# Side-chain substitutions in a minibinder against an Azospirillum inclusion body protein

The target is an inclusion body protein from Azospirillum, and the sequence used may represent one domain of it. Its binding site consists largely of strands, with a hydrophobic face bordered by charged residues and proline-containing loops.

Target sequence: MPQTKKTAMTALPSPIDVLLVVDTDALLERVSKQDTTLENPMVVEPGLTFTIVRKRHGDPTRSTAGLRLTCEAGAELRLRMVGLGGYGQEYVLPYAINPLGKKQKALAFRKVKNLSVHSPLPDPQALEKPEFQKVNQFFWSGRVGREGRAEFEVLFMLADRGGSVRGYCRLPTAFTFASPGEGDGAAGKGTAGGGTEGASGDGGAENG

Starting 66-residue minibinder: MKDKYLIVIFRFKDKGKDKYEVFPLKVDEDLEMNLLSQEVLNEEELQEFLKENAKDYIIIIITSDE

The two are predicted to dock like this:
């Protein structure tokens, strides 16, 4: 008997955009009191950062102590970092993301990507004349593998508008990944990880 | 020292149309982040929102390109 129903189409998971925001004014004050280098950066305190994600993936206002993300296995995670300073007088420039610990099965950062887009932002000084601006969005691309915790650190430099490096920083952080709709109470459900085999259907990522 | 105001915008595709999840934020001097509202807007609604709210805000747009 032929199956004439339409075949279900498997869509690629949407990317997960994560924005790390750091308090550059506070960091500049702290880093000015010590010598830092690429090899010996200052550790960033948890209270000087926060993380913003879309509501479908997590709590957009809570992130100083490990971020919990709801997403599909196999999704691309796109990590960006920005400084919260005056009128952009300072830059936050990530230069490395290193795993912490030896078991990084939940997230593996692979490469930096550049996304060129036209952005129709209003000009605050001439709101009636909005301009499209071509902007480059650089992000660190990683792949979500399994539910679980990924610990890593972001190494970044603080630079001024003249290009002078003001210091080097290291932000340890962690993301904890959960599937959409997974209950928080079903203790026996953990072996439903047969999804490891099922996850290979999204493009054979396990072989790549 | 002063409170800082920023608008974080996630641009994404929903059924082929651009949508914008908008997070206007106030960050006080103690780094407490206060979300002032949260909405998903289309392009026209975004432009109206920015005309009404963007003066003196730092604006960050994140694009998914989907």
């Amino acid at each position: 008997m032929p199956q004439t129903k339409k075949t279900a189409m498997t869509a690629l998971p949407s990317p997960i955009d994560v924005l790390l925001v750091v308090d550059t004014d506070a960091l500049l004050e702290r880093v000015s009191k010590q010598d830092t280098t690429l090899e010996n950066p200052m550790v960033v305190e948890p209270g000087l950062t926060f993380t913003i994600v879309r509501k479908r993936h997590g709590d957009p206002t809570r992130s100083t102590a490990g971020l919990r993300l709801t997403c599909e296995a196999g999704a691309e995670l796109r990590l960006r970092m920005v400084g919260l300073g005056g009128y952009g007088q300072e830059y936050v420039l990530p230069y490395a993301i290193n795993p912490l610990g030896k078991k990084q099965k939940a997230l593996a950062f692979r490469k930096v990507k550049n996304l060129s887009v036209h952005s129709p932002l209003p000009d605050p000084q001439a709101l009636e004349k909005p301009e499209f601006q071509k902007v480059n969005q650089f992000f660190w691309s990683g792949r979500v593998g399994r539910e679980g915790r990924a610990e890593f650190e972001v190494l970044f430099m603080l630079a001024d508008r003249g290009g002078s490096v003001r210091g080097y920083c290291r932000l340890p952080t962690a993301f904890t990944f959960a599937s959409p709709g997974e209950g928080d109470g079903a203790a026996g459900k953990g072996t439903a990880g047969g999804g490891t085999e099922g996850a290979s259907g999204d493009g054979g990522a396990e072989n790549g | 020292m002063k409170d800082k105001y920023l608008i974080v915008i996630f641009r994404f595709k929903d059924k082929g149309k651009d949508k914008y999840e908008v997070f206007p934020l106030k960050v006080d001097e103690d780094l407490e982040m206060n979300l002032l509202s949260q909405e998903v807007l289309n392009e026209e609604e975004l432009q109206e929102f920015l005309k009404e709210n963007a003066k003196d805000y730092i604006i960050i747009i994140i694009t998914s390109d989907e």

Initially, binder strands 1, 2, 3 and 5 cover target Leu19, Phe50, Ile52, Val82 and Leu84, with salt bridges to target Asp23, Asp25 and Arg54. All structures and outcomes here are computed rather than measured, each effect reflecting how a predicted interface is rated. Every design is compared with its parent, the best design so far. Residues belong to the binder unless assigned to the target.

## p.Lys4Val, p.Glu21Thr and p.Gln38Lys

Predicted binding is far weaker with these substitutions. In the parent, Lys4 on strand 1 pairs with target Asp23 and Asp25, Glu21 on strand 2 pairs with target Arg54, and loop residue Gln38 makes only marginal contact. Removing the salt bridges is a plausible cause, but the variant cannot be placed reliably enough to examine its contacts.

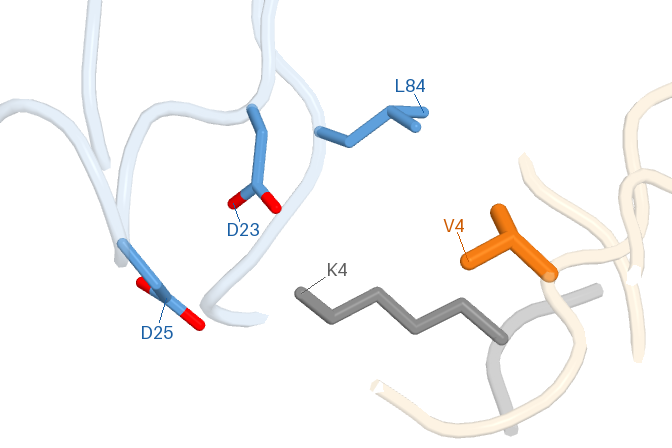
The p.Lys4Val site with target Asp23, Asp25 and Leu84, showing the old side chain in gray, the new in orange and target residues in blue. Throughout, dashed lines are the polar contacts of just the one model drawn; the discussion ignores those that don't recur across predictions.

## p.Phe12Leu and p.Glu66Asn

This pair weakens predicted binding. Leu12 on strand 1 still rests against target Arg54, while the terminal Asn66 keeps contact with target Pro15 but loses the hydrogen bond to target Ser14. An aromatic ring may cover arginine better than leucine does, although either substitution could be responsible.

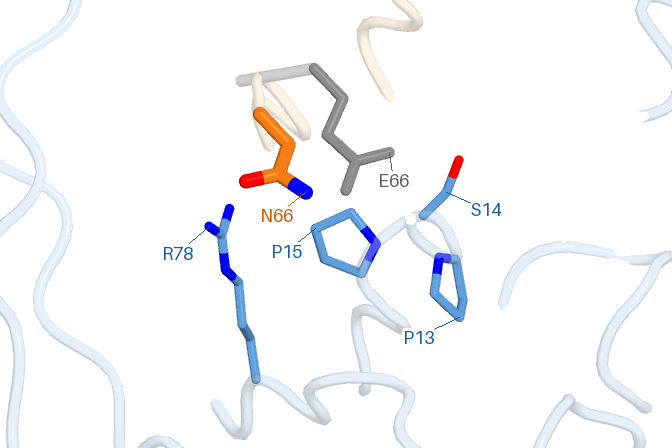
The p.Glu66Asn site with target Ser14, Pro15 and Arg78.

## p.Arg11Thr and p.Phe12Leu

Again, the design is predicted to bind more weakly. Thr11 on strand 1 loses the hydrogen bond that arginine makes to the backbone of target His118, and Glu66 loses its bond to target Ser14. Leu12 remains against target Arg54, but its presence in both weaker designs suggests that phenylalanine fits better.

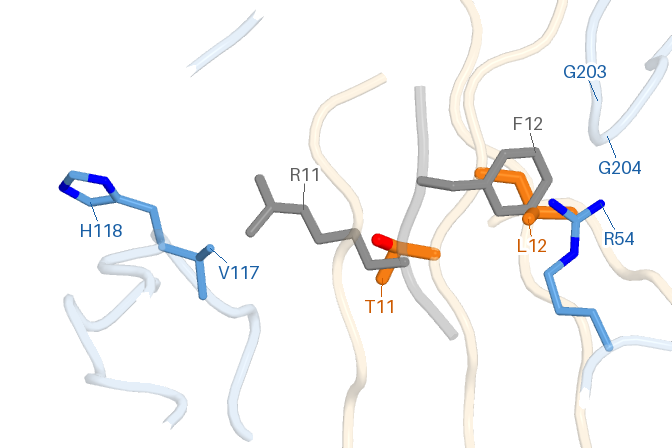
The p.Phe12Leu and p.Arg11Thr sites with target Arg54, Val117 and His118.

## p.Leu6Ile and p.Ile60Phe

Together these strengthen predicted binding, and both are carried forward. Ile6 on strand 1 adds target Val82 to the existing contact with target Leu84. Phe60 on strand 5 retains target Leu19 and Val82 as partners, and Arg11 gains contact with target Pro120. The pair probably fills the hydrophobic face more completely, though their contributions cannot be separated.

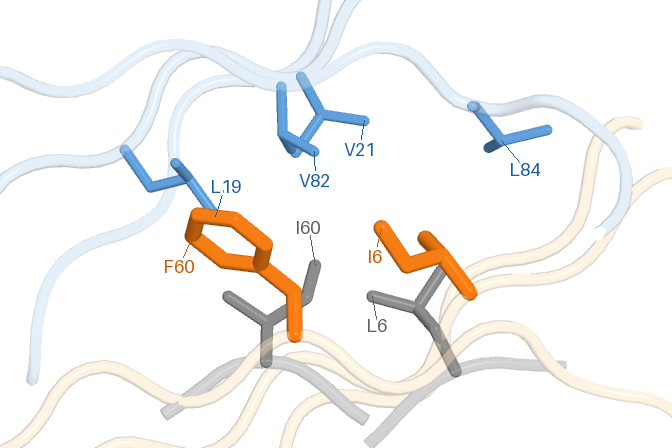
The p.Leu6Ile and p.Ile60Phe sites with target Leu19, Val21, Val82 and Leu84.

## p.Ile6Phe, p.Gln38Trp and p.Ala54Ile

Stronger predicted binding makes this design the new parent. The binder shifts, and Phe6 exchanges target Val82 for Val21 while keeping target Leu84. Trp38 lies against target Lys55, whereas glutamine meets target Pro60. On helix 1, Ile54 reaches target Leu121, Pro124 and Leu127, a stretch that alanine only grazes. All three side chains are larger, so added nonpolar burial is a reasonable joint explanation.

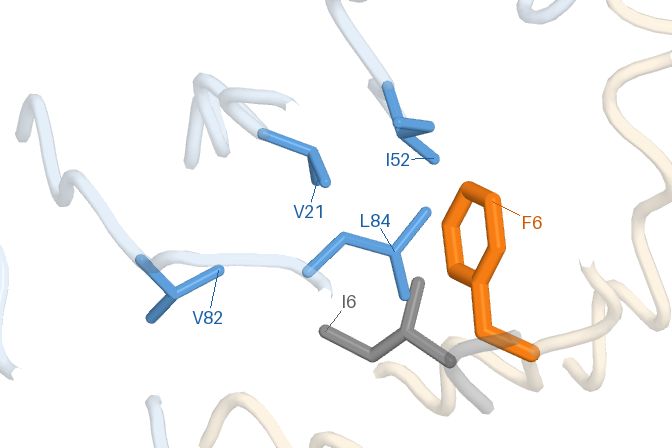
The p.Ile6Phe site with target Val21, Ile52, Val82 and Leu84.

## p.Asp65Glu and p.Glu66Asp

Swapping the terminal acids leaves predicted binding essentially unchanged, and the parent is retained. Glu65 loses the salt bridge to target Arg78 and the packing against target Leu115, while Asp66 releases target Ser14 and Pro15. These tail contacts therefore appear to contribute little.

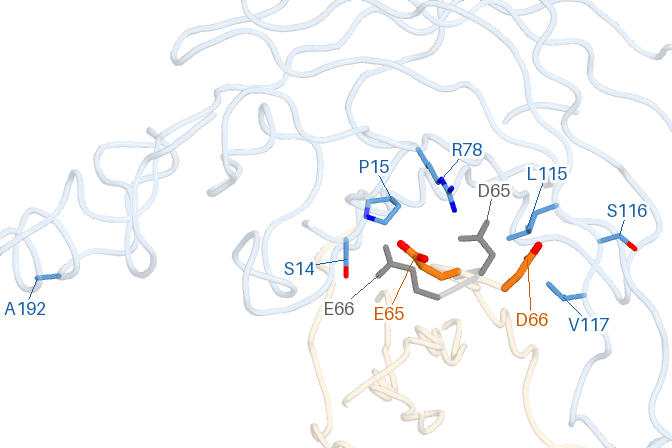
The p.Asp65Glu and p.Glu66Asp sites with target Ser14, Pro15, Arg78 and Leu115.

## p.Val27Ile, p.Leu31Arg and p.Met33Leu

Predicted binding becomes stronger, and all three substitutions pass into the parent. On strand 3, Arg31 replaces a scarcely engaged leucine, forming a salt bridge with target Asp23 and a hydrogen bond to the backbone of target Gly47. Ile27 on strand 2 stays against target Phe50, while Leu33 keeps target Phe50 and Pro60 but leaves target Ile52 and Thr61. The new polar contacts may help, but the binder also moves and Lys4 loses its bridge to target Asp25, so no single cause is established.

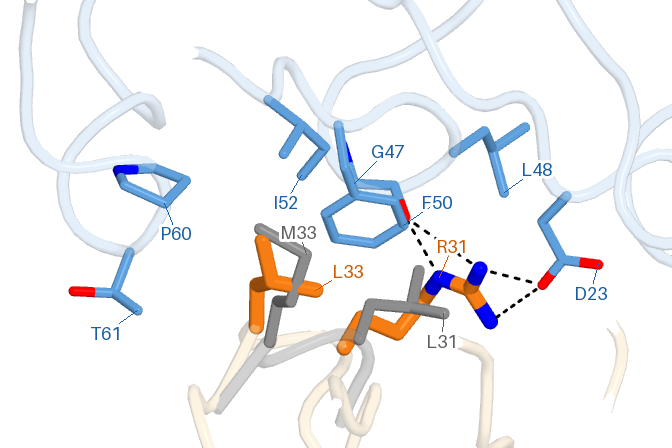
The p.Met33Leu and p.Leu31Arg sites with target Asp23, Gly47, Phe50 and Pro60.

## p.Phe6Tyr, p.Ile62Gly and p.Ser64Ala

This combination is predicted to bind much more weakly. On strand 5, glycine removes the Ile62 side chain from target Asp17, Leu19 and Arg80, while Tyr6 loses target Val21 as the binder repositions. Gly62 and Ala64 gain backbone hydrogen bonds to target Arg80 and Arg78, respectively, which apparently cannot replace the lost packing.

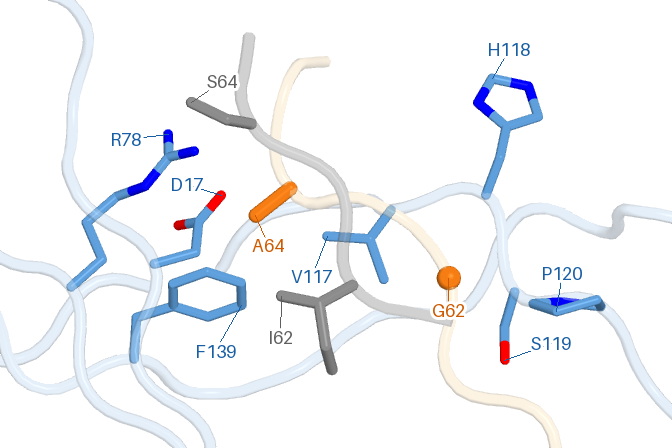
The p.Ile62Gly and p.Ser64Ala sites with target Asp17, Arg78 and Val117.

## p.Phe6Leu, p.Arg31Val and p.Phe60Met

A large fall in predicted binding follows. Leu6 keeps the partners of phenylalanine, but Met60 loses target Leu84, and Val31 trades polar bonds to target Asp23 and Gly47 for contact with target Phe50. Removing two rings together may leave the hydrophobic face poorly filled even though most of its contacts persist.

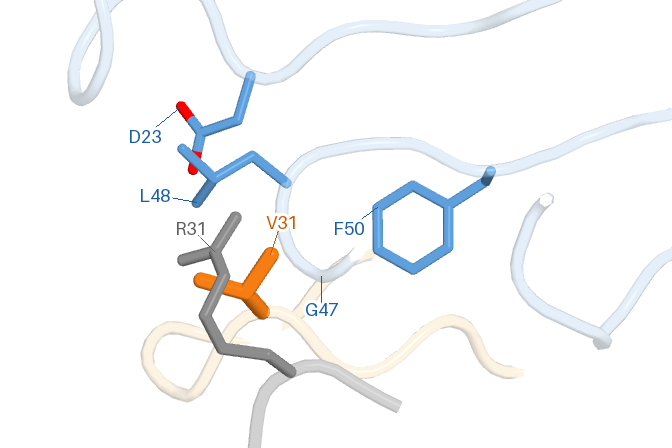
The p.Arg31Val site with target Asp23, Gly47, Leu48 and Phe50.

## p.Arg31Glu and p.Ile54Ala

Predicted binding stays about level, so neither substitution is kept. Glu31 pairs with target Arg30 in place of target Asp23, and Asp30, Glu31 and Glu32 all engage target Arg62. Ala54 keeps target Pro122 but loses target Leu127. This edge of the site offers partners of both charges, which may explain why charge reversal is tolerated.

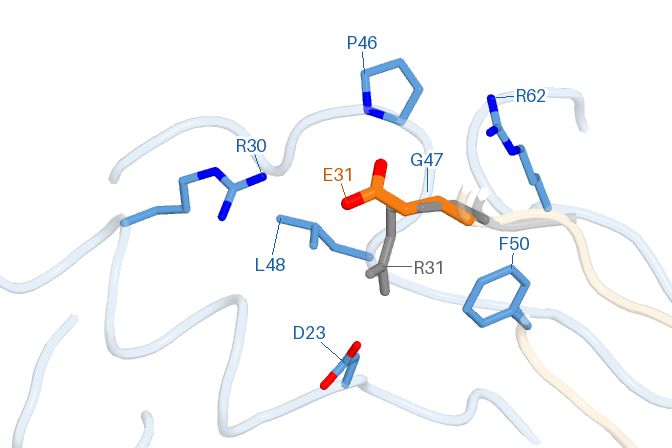
The p.Arg31Glu site with target Asp23, Arg30, Gly47 and Arg62.

## p.Phe6Tyr and p.Phe10Tyr

Adding two hydroxyl groups to strand 1 sharply weakens predicted binding. Both rings retain their partners, and Tyr10 gains hydrogen bonds to the backbone of target Asp17 and Ile52. However, Phe60 leaves target Leu19, and Ile61 and Thr63 lose their backbone bonds to target Gln137. Accommodating the hydroxyls may unseat strand 5.

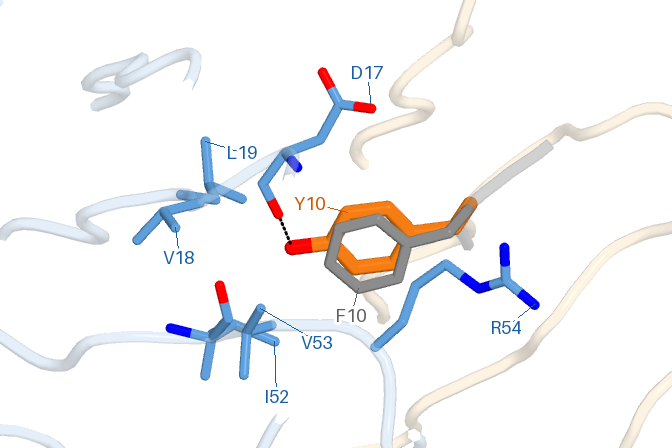
The p.Phe10Tyr site with target Asp17, Ile52, Val53 and Arg54.

## p.Phe6Leu and p.Phe12Thr

The resulting design has weaker predicted binding. Leu6 holds target Val21 but not Leu84, Thr12 still meets target Arg54, and Arg31 moves from target Gly47 toward the like charge of target Arg30. The smaller side chains probably cover less surface than the rings they replace.

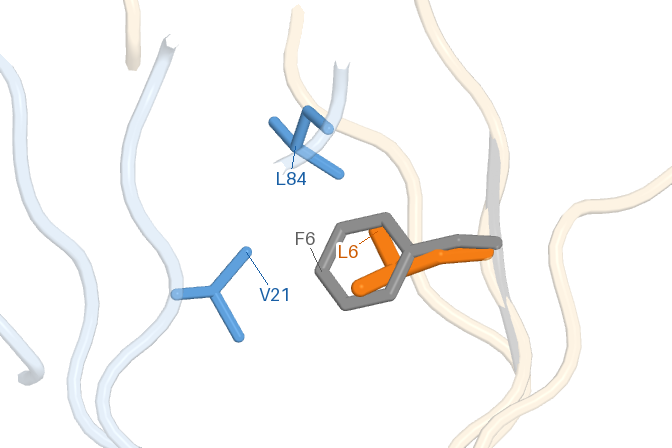
The p.Phe6Leu site with target Val21 and Leu84.

## p.Ile27Phe, p.Phe60Asn and p.Glu66Gln

Binding is predicted to be weaker than the parent's. Phe27 extends from target Phe50 to target Asp23 and Leu84, and Gln66 finds target Pro15. Meanwhile, Asn60 loses target Leu19 and Leu84, and Lys4 parts from target Asp23. A small polar amide seems ill suited to the hydrophobic face, although crowding by Phe27 could also contribute.

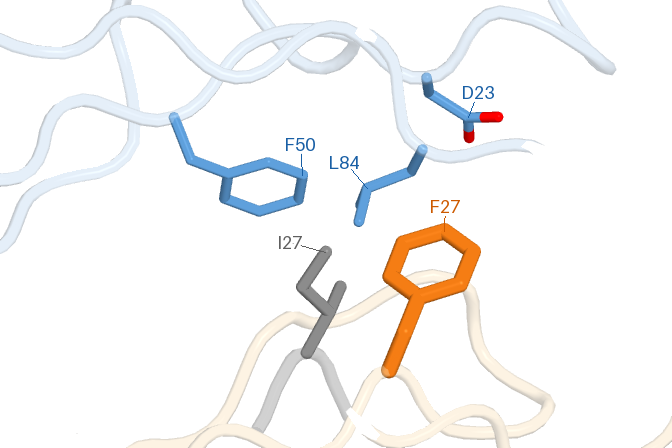
The p.Ile27Phe site with target Asp23, Phe50 and Leu84.

## p.Phe6Ile and p.Trp38Ala

Replacing these aromatic residues weakens predicted binding. Ile6 no longer reaches target Val21, and Ala38 only brushes target Lys55. The binder settles differently, with Arg31 leaving target Gly47. The result supports a role for at least one of the rings, without distinguishing between them.

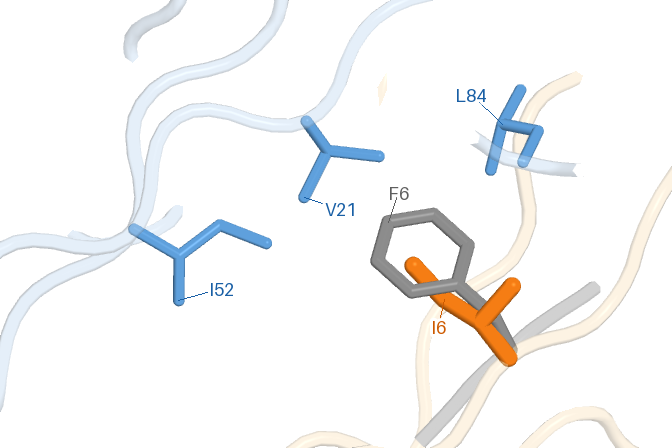
The p.Phe6Ile site with target Val21, Ile52 and Leu84.

## p.Phe6Thr, p.Gln47Trp and p.Ile61Val

Here too, predicted binding is weaker. Trp47 on helix 1 turns a glancing contact into broad packing against target Pro120, Pro122, Pro130, Glu131 and Phe132, and Val61 preserves the backbone bond to target Gln137. Thr6, however, loses target Val21. A cost at position 6 may mask any benefit of the tryptophan.

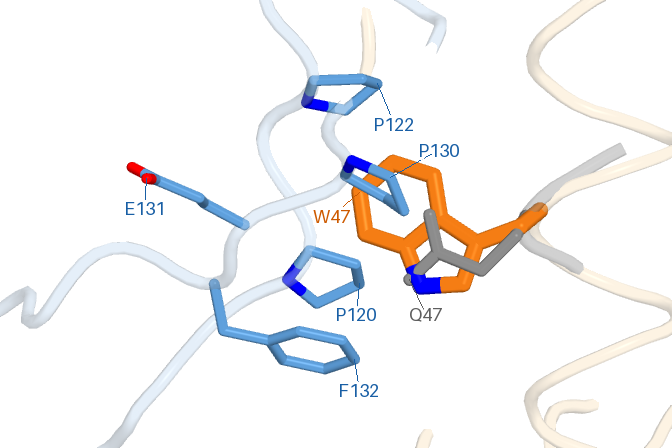
The p.Gln47Trp site with target Pro120, Pro122, Pro130 and Phe132.

## p.Phe6Tyr and p.Leu50Glu

Predicted binding drops steeply. Tyr6 loses target Val21, the binder shifts, and Lys4 separates from target Asp23. Position 50 on helix 1 has little target contact in either form. Every design containing Tyr6 fares far worse, suggesting that its hydroxyl is poorly accommodated, although Glu50 might also disturb the binder's fold.

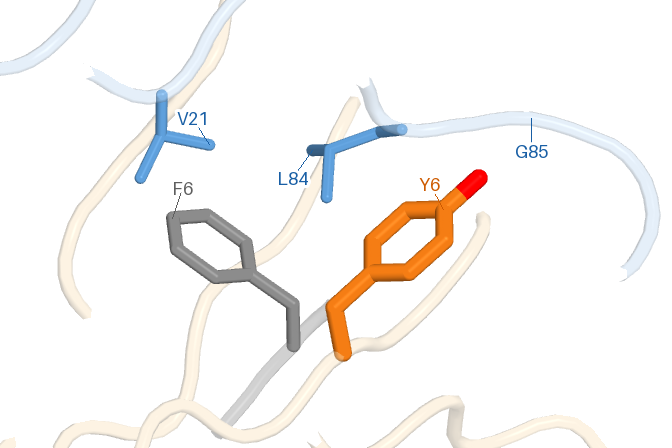
The p.Phe6Tyr site with target Val21, Leu84 and Gly85.

## p.Ser37Asp, p.Ile54Ser and p.Thr63Pro

No appreciable change in predicted binding results, and the parent stands. Loop position 37 has no stable contact before or after, and Ser54 largely withdraws from target Pro122 and Leu127. Pro63, which lacks an amide hydrogen, loses the backbone bonds to target Arg80 and Gln137 but rests against target Val117 and Gln137. Those bonds and the bulk of Ile54 both seem dispensable here.

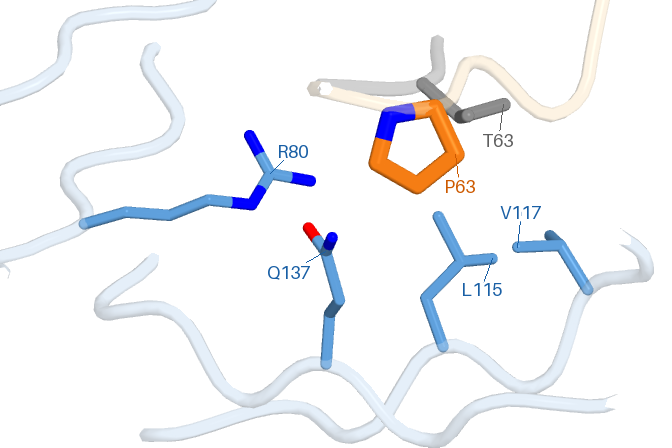
The p.Thr63Pro site with target Arg80, Val117 and Gln137.

## p.Phe10Val, p.Glu21Asp and p.Arg31Leu

These substitutions give far weaker predicted binding. Val10 keeps target Arg54 but loses target Asp17, Ile52 and Val53. The shorter Asp21 preserves the salt bridge to target Arg54, yet loses its packing there and the hydrogen bond to the backbone of target Lys55. Leu31 exchanges the bridge to target Asp23 for a backbone bond to target Arg62. Because position 31 can tolerate change, the losses around target Arg54 are the likelier explanation.

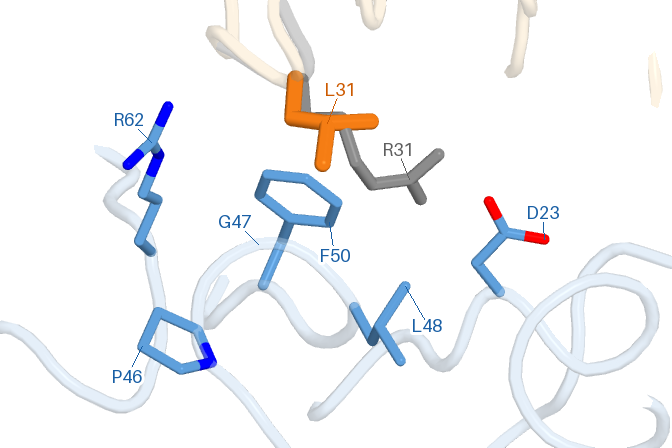
The p.Arg31Leu site with target Asp23, Gly47 and Arg62.

## The best design and what the target favors

The best design is the one produced by p.Val27Ile, p.Leu31Arg and p.Met33Leu. Relative to the start it also carries p.Leu6Phe, p.Gln38Trp, p.Ala54Ile and p.Ile60Phe, and its predicted binding is far stronger, with a confidently modelled interface.

Final sequence: MKDKYFIVIFRFKDKGKDKYEVFPLKIDEDRELNLLSWEVLNEEELQEFLKENIKDYIIFIITSDE

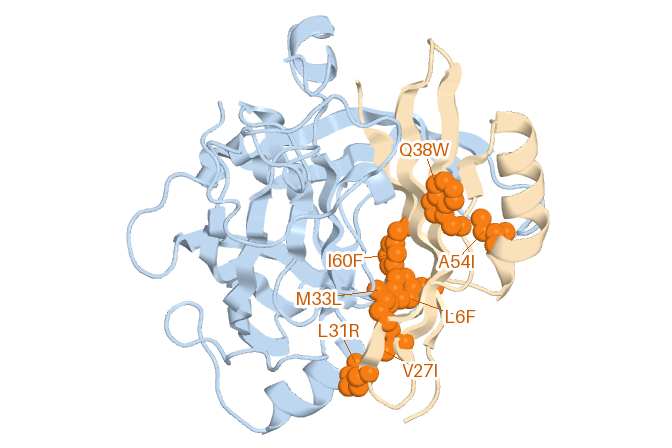
The whole final complex, with the target in pale blue, the binder in pale orange and side chains that differ from the start as orange spheres.

Since no substitution is tested alone, preferences at individual positions remain inferences. The predictions favor a well-filled hydrophobic center, with Phe6 and Phe60 covering target Leu19, Val21, Val82 and Leu84. Aliphatic side chains at positions 8, 25, 27, 33 and 62 complete the cover of target Leu19, Phe50 and Ile52. Around target Arg54 and Lys55, the favored arrangement is phenylalanine at positions 10 and 12, the full reach of glutamate at 21, and possibly tryptophan at 38.

At the rim, the predictions favor charged residues with complementary partners: Lys4 near target Asp23, and either arginine or glutamate at position 31. Positions 37, 54 and 63 and the acidic tail appear more permissive. The changes to avoid are those that shrink the central side chains or make them polar, particularly tyrosine at position 6, since new hydrogen bonds and extra peripheral packing do not restore predicted binding in such designs.